Sequence variants of a minibinder against a halobacterial MarR family regulator

The starting design was a helical minibinder of 91 residues, modelled against a MarR family transcriptional regulator from Halobacteria. Its second helix supplied most of the interface, with further contacts from the first and third. All structures and binding outcomes described here were computed, and none was measured.

Target sequence: MVNERYEPNEREEVVLELFKQGRRSGSPWGRVNPLYLREHSDLEKGQVEYALRNLTNAGWITQLNQGGLYELVEDPRD

Starting binder sequence: SLQAFVDAVLDYFSKQSDELLNLAINFASVFANPNDPNAEKNTLAIIKKFSDKKLDEFIKSVEEFVGKVRKEYGDLADKFLEKTIEIIKKR

Here is the predicted structure of the unmutated complex.
Amino acid sequence: MVNERYEPNEREEVVLELFKQGRRSGSPWGRVNPLYLREHSDLEKGQVEYALRNLTNAGWITQLNQGGLYELVEDPRD
Amino acid sequence: SLQAFVDAVLDYFSKQSDELLNLAINFASVFANPNDPNAEKNTLAIIKKFSDKKLDEFIKSVEEFVGKVRKEYGDLADKFLEKTIEIIKKR
């Protein structure tokens, strides 16, 4: 269930934007891994991990498999 | 369909390594968004951070993937490999 009251912090907003790139055009279909997030931002490994954890706990993203592939579920503000 | 093909790419590479999956995400983005020059530009910048050995490993993995899915995805699989090689040669 998506927490509609969750308020992402600045780093989580950076991560969310990376998930949203290509969503309308279809690829990467709102799917990235932690390394992709680090390579496409100035965020460090721990910052990415914390942002993914918080966004997952809020239900806005989900981890698809043990290989670390994540998918955007919904940004309820959109 | 293109979406099903991209899903297959990402599923295959999620079983490899973080680096190969990262590469697969970038190349799938370029392949699915041919009219977005930023997708190619960003991918070119990212692959410059990888060694020639790692990029050769990725190409070999793409060749193996294409071999496994050519019967189901035909032209899409061959074009994905062609586009991947084309972009890597541009770097």

On the binder's first helix, Gln3 and Val6 lay against target Trp29, Asp7 and Leu10 engaged target Arg31, and Ser14 reached target Asn65. On the second, Leu21, Asn22, Ile25 and Asn26 covered a target surface that included Val32, Asn33, Leu35, Tyr36 and Leu69. On the third, Ile46 and Lys49 met the target helix carrying Glu39 and His40. Each design was compared with its parent, the best design up to that point.

Bearing the changes Ser14 to Leu and Ala32 to Tyr, the binder was predicted to bind less strongly. Ser14 had formed a hydrogen bond with target Asn65, and Ala32 had rested against target Ser27. The variant could not be placed reliably. Leucine lacks the serine hydroxyl, and tyrosine may have crowded the target loop, but neither effect was isolated. The parent was kept.

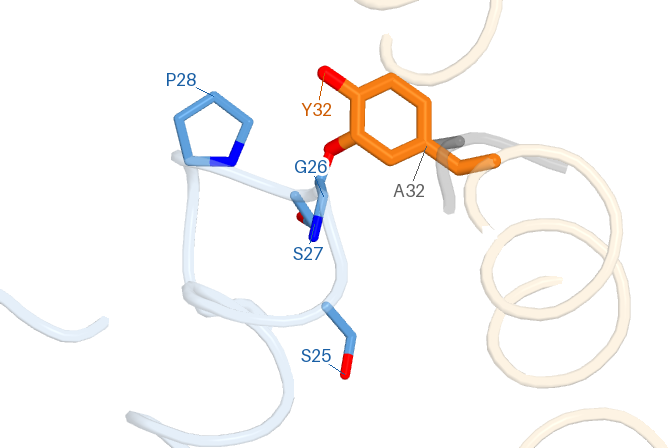
Binder Ala32 to Tyr beside target Ser25, Gly26, Ser27 and Pro28, with the old side chain gray, the new one orange and target residues blue. These views use one predicted model apiece and draw its polar contacts as dashes; some don't hold up in repeat predictions, and the text doesn't count them.

If Asp18 were changed to Asn and Ala32 to Thr, binding would be expected to stay about the same. Asn18 kept the backbone hydrogen bond with target Asn33, suggesting that the negative charge was dispensable. Thr32 remained against target Ser27 and also reached Trp29, with no net benefit to the design. Neither change was carried forward.

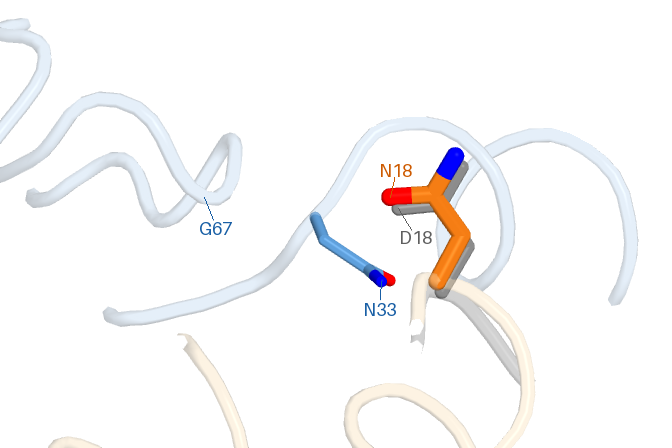
Binder Asp18 to Asn, with target Asn33 and Gly67.

The computed effect of Lys49 to Arg on binding was neutral. Both positively charged side chains formed a salt bridge with target Glu39, which probably made them interchangeable. Binder Ile25 lost contact with target Pro28 at no apparent cost. Lysine was retained.

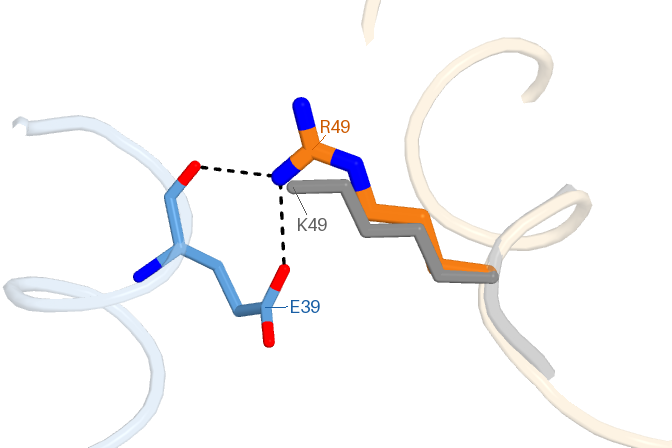
Binder Lys49 to Arg, with target Glu39.

Placed in the parent, Leu10 to Val and Ile25 to Leu seemed unfavorable to predicted binding. Leu10 had lain along target Arg31, while Ile25 had fitted among target Pro28, Val32, Asn33 and Tyr36. No dependable model of the new complex emerged. Both replacements were hydrophobic, so the shorter reach of valine or the different branching of leucine may have mattered. The pair was set aside.

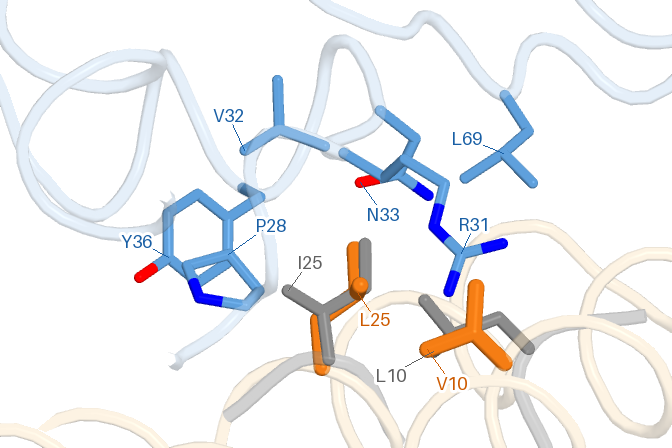
Binder Ile25 to Leu and Leu10 to Val, with target Pro28, Arg31, Val32, Asn33, Tyr36 and Leu69.

Asn42 to Leu was predicted to make the binder neither tighter nor looser. On the third helix, Asn42 had only grazed target His40, and leucine found no lasting partner, as might be expected at the rim of an interface. Contacts of binder Gln3 with target Trp29 and binder Ile25 with target Pro28 also lapsed. The change was not kept.

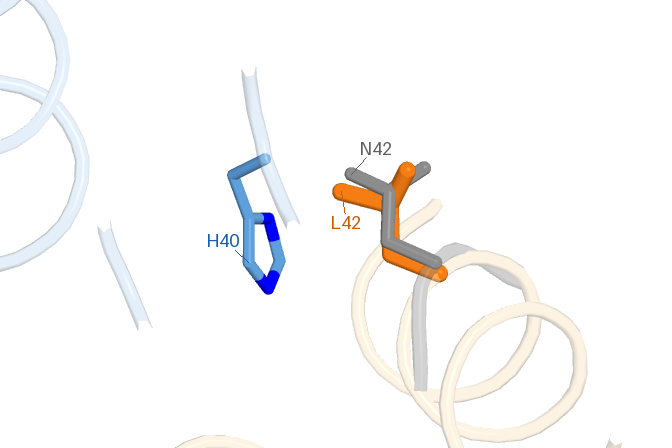
Binder Asn42 to Leu, with target His40.

With Gln3 changed to Asp and Asn26 to Ser, the binder was predicted to bind with similar strength. Asp3 gave up the contact with target Trp29. Asn26 had leaned on target Tyr36 and hydrogen bonded to His40, but the shorter serine scarcely reached either. Binder Ile25 also left target Pro28. These contacts may have contributed little, or a new hydrogen bond from binder Lys49 to the backbone of target Glu39 may have compensated. The parent was retained.

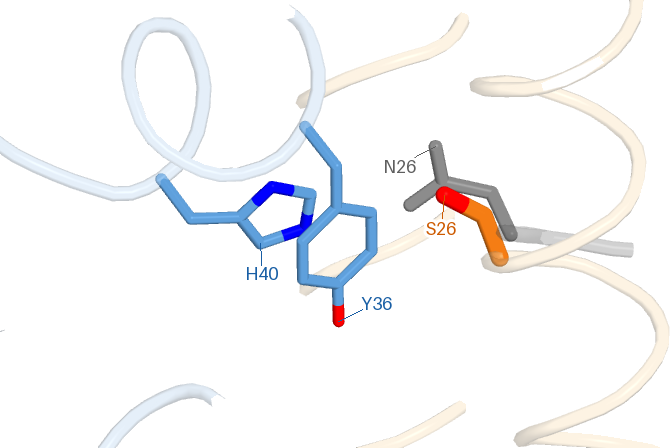
Binder Asn26 to Ser, with target Tyr36 and His40.

If Leu10 were changed to Trp and Ile46 to Arg, modelled binding would probably be compromised. These aliphatic residues had packed against target Arg31 and against target Glu39 and His40, respectively, and the variant's position on the target was uncertain. The bulky indole or the long, charged arginine could each have fitted poorly. Both changes were dropped.

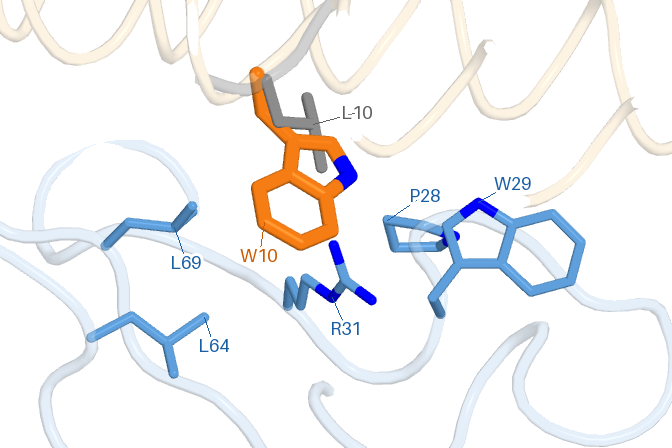
Binder Leu10 to Trp, with the variant laid onto the parent's pose, among target Pro28, Trp29, Arg31, Leu64 and Leu69.

The predicted effect of Ile46 to Leu on binding was negative. Isoleucine had sat against target Glu39 and His40, whereas the leucine variant had no well-defined binding mode. Because these residues are isomers, the result suggested that side-chain shape mattered here beyond hydrophobicity alone. Ile46 stayed.

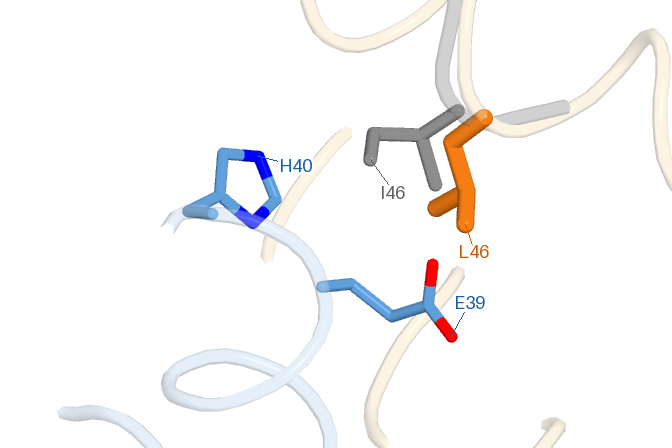
Binder Ile46 to Leu, with target Glu39 and His40.

Asp18 to Gln, introduced into the parent, appeared inconsequential for computed binding. The backbone hydrogen bond with target Asn33 persisted, as it had with asparagine. An interaction involving the main chain plausibly explained this tolerance of both charge and length. The starting design remained the parent.

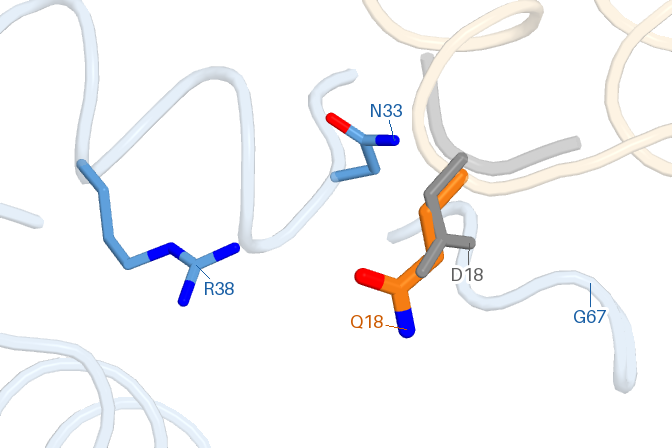
Binder Asp18 to Gln, with target Asn33, Arg38 and Gly67.

Ala28 to Leu was predicted to give a tighter binder. Alanine, on the second helix, had made a backbone hydrogen bond with target Ser27, a residue that leucine only brushed. Elsewhere, binder Val6 gained contact with target Pro28, and binder Ile46 lost contact with target His40. The larger hydrophobic side chain may have adjusted how the binder met the target loop, although the contacts did not clearly explain the gain. This design became the parent.

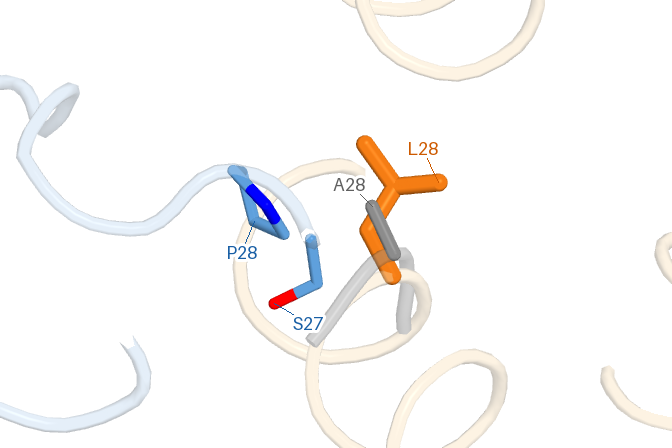
Binder Ala28 to Leu, with target Ser27 and Pro28.

Carrying Asn22 to Ile and Ile25 to Trp, the binder was expected to bind far less strongly. In the parent, Asn22 touched target Leu35, and Ile25 nestled against target Val32, Asn33 and Tyr36. The variant yielded no trustworthy placement. Tryptophan may have been too large for this central site, but losing the polar amide at position 22 could also have contributed. Neither change was adopted.

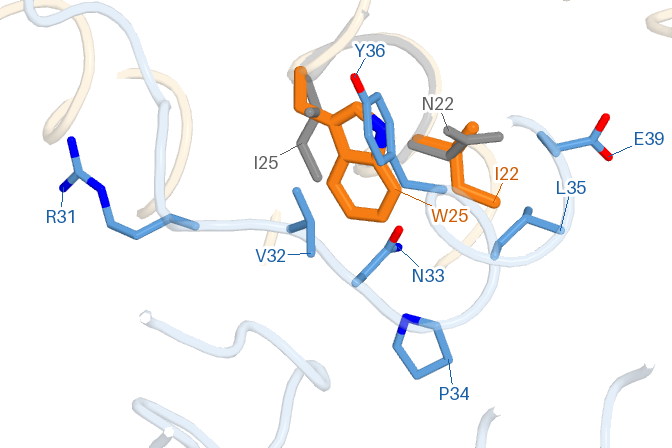
Binder Ile25 to Trp and Asn22 to Ile, with the variant laid onto the parent's pose, beside target Arg31 through Tyr36 and Glu39.

If binder Asn33 were changed to Ser, predicted binding would be essentially untouched. This loop residue had made only glancing contact with target Ser25 and Ser27, and serine formed a hydrogen bond to the backbone of target Ser25. Binder Leu2 also met target Trp29, and binder Ile46 regained target His40. The added contacts brought no evident advantage, and the parent was kept.

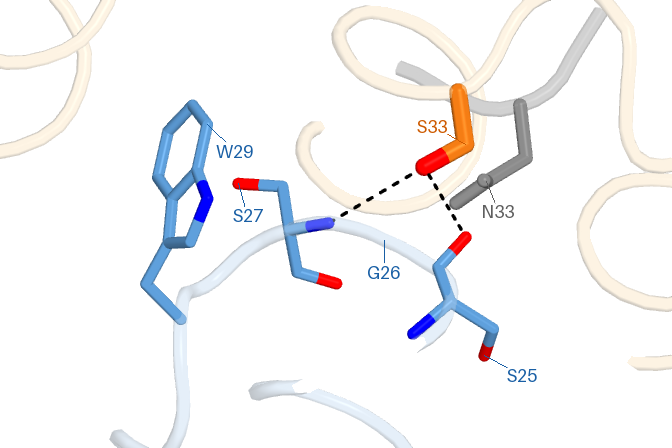
Binder Asn33 to Ser, with target Ser25, Gly26, Ser27 and Trp29.

The joint effect of Val6 to Gln and Ala32 to Gly on computed binding was positive. Valine had simply rested on target Pro28. Glutamine lay against target Ser27 and formed hydrogen bonds with that residue, with Arg31 and with the backbone of Gly26. Gly32 kept only a trace of alanine's contact with target Ser27. A long amide that both donates and accepts hydrogen bonds seemed well suited to this polar loop, although the glycine may also have helped. Both changes were carried forward.

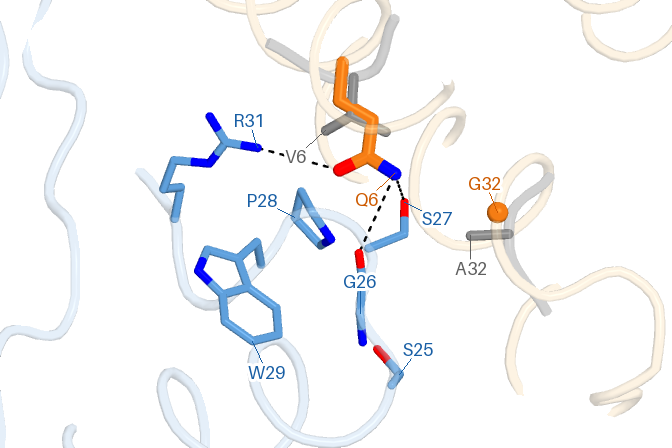
Binder Val6 to Gln and Ala32 to Gly, with target Ser25 through Trp29 and Arg31.

Phe50 to His, placed in this parent, seemed strongly favorable to predicted binding. Phenylalanine, in the loop after the third helix, had made no persistent contact with the target, whereas histidine formed a hydrogen bond with target Glu39. The imidazole can donate a hydrogen bond to a carboxylate, as a phenyl ring cannot, and this probably contributed to the large gain. His50 was incorporated into the parent.

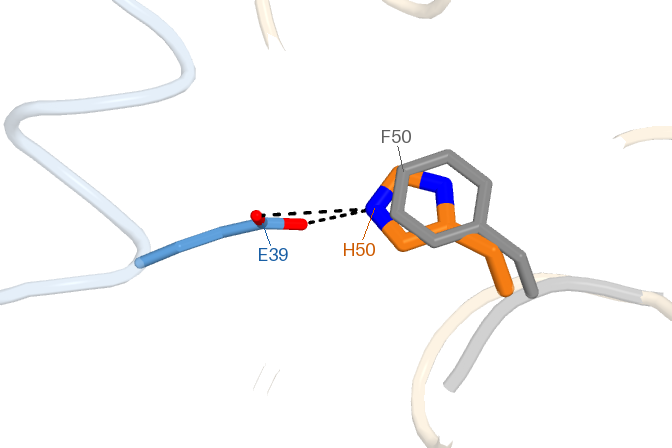
Binder Phe50 to His, with target Glu39.

Ile46 to Tyr was predicted to give a much looser binder. Isoleucine had contacted target Glu39 and His40, and tyrosine kept only Glu39. Binder Asn22 lost its hydrogen bond to target Glu39 while gaining contact with Tyr36, and binder Lys49 recovered its salt bridge to that glutamate. The large ring may have disturbed the arrangement around target Glu39 more than the new contacts could offset. As with leucine, a different shape appeared to fit less well, and Ile46 was retained.

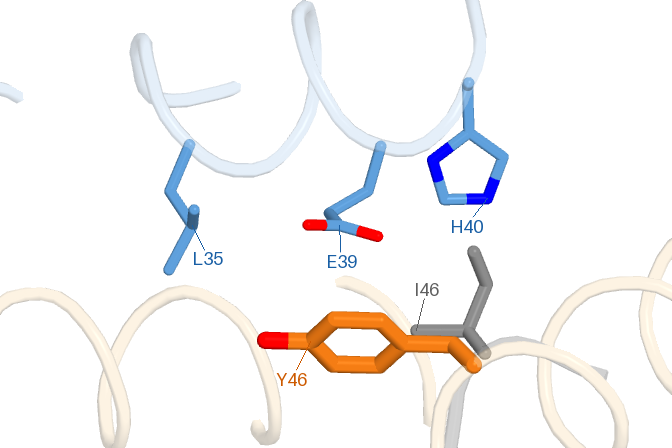
Binder Ile46 to Tyr, with target Leu35, Glu39 and His40.

Bearing Asn22 to Asp, the binder was computed to bind less strongly. Asparagine had lain against target Leu35 and hydrogen bonded to Glu39. Aspartate held no stable contact, and the binder sat differently on the target. Replacing a hydrogen bond donor with a negative charge beside a glutamate probably introduced repulsion. The change was discarded.

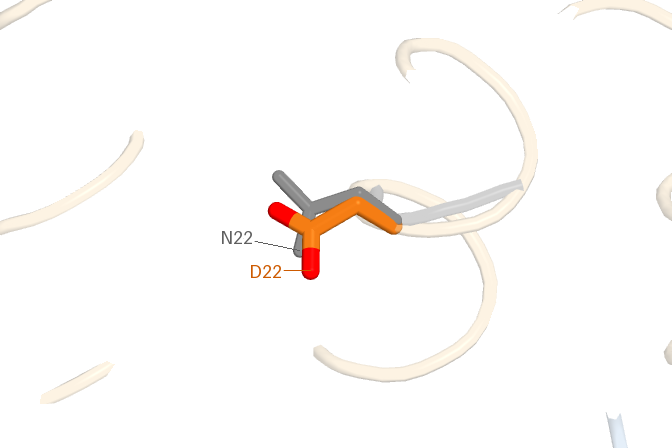
Binder Asn22 to Asp, with the parent laid onto the variant's pose and no target residue near enough to be drawn.

If binder Gln6 were changed to Ala and binder Asn33 to Gly, binding would be expected to suffer severely. Ala6 touched target Trp29 but lacked the glutamine's hydrogen bonds to target Gly26, Ser27 and Arg31. Asn33 had bonded to the backbone of target Ser27 in this parent, and glycine made no consistent contact. Binder Leu28 also lost its packing against target Pro28. Either change could have loosened the hold on this loop, and neither was kept.

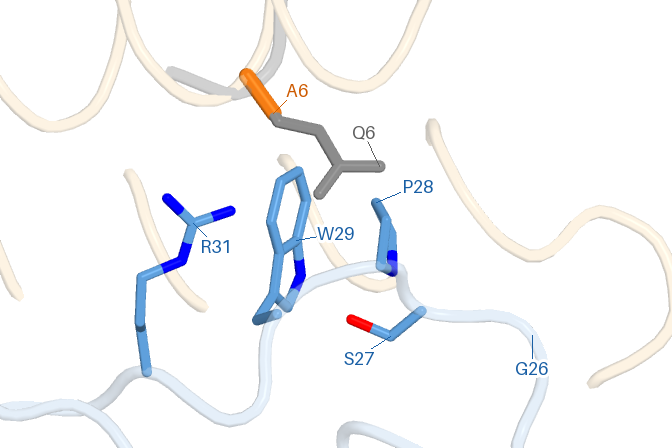
Binder Gln6 to Ala, with target Gly26, Ser27, Pro28, Trp29 and Arg31.

The modelled effect of Leu28 to Thr on binding was strongly negative. In this parent, leucine made a backbone hydrogen bond with target Ser27 and packed against Pro28. Threonine kept the bond but lost the packing, and binder Gln6 lost its hydrogen bonds to target Gly26 and Arg31. Together with the earlier advantage over alanine, this suggested that a longer nonpolar side chain helped seat the target loop within reach of the glutamine. Leu28 was retained.

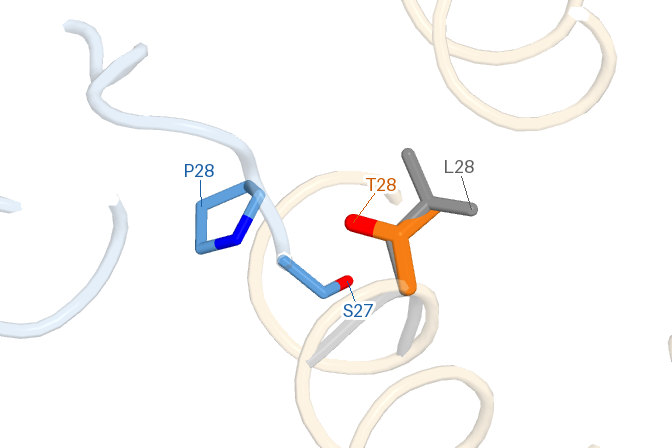
Binder Leu28 to Thr, with target Ser27 and Pro28.

The best design overall combined Val6 to Gln, Ala28 to Leu, Ala32 to Gly and Phe50 to His. It was predicted to bind far better than the starting design, and its interface was modelled with confidence.

Final binder sequence: SLQAFQDAVLDYFSKQSDELLNLAINFLSVFGNPNDPNAEKNTLAIIKKHSDKKLDEFIKSVEEFVGKVRKEYGDLADKFLEKTIEIIKKR

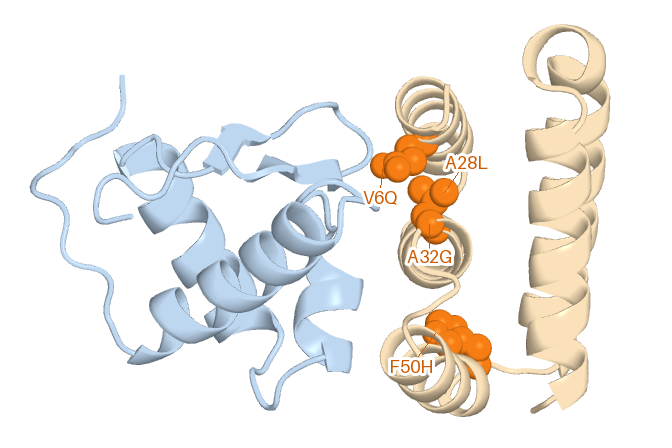
The whole final complex, with the target pale blue, the binder pale orange and the side chains that differ from the start as orange spheres.

The predictions favored a binder with a closely fitted aliphatic center and hydrogen bonding groups on either side. In the center, binder Leu10, Leu21 and Ile25 covered target Arg31, Val32, Asn33, Tyr36 and Leu69, with binder Asp7 paired to the arginine. At the target loop from Gly26 to Arg31, they favored leucine at binder position 28 and a long neutral amide at position 6, the latter introduced together with glycine at 32. Around target Glu39 and His40, they favored isoleucine at binder position 46 and the hydrogen bond donors Asn22 and His50.

Binder positions 3, 18, 26, 42 and 49 tolerated the replacements examined. The predictions disfavored a negative charge at position 22, short side chains at 28, and leucine or tyrosine at 46. On the less direct evidence of paired changes, they also argued against reshaping positions 10 and 25, placing a bulky ring at 32, and removing the polar groups at 6, 14 and 33.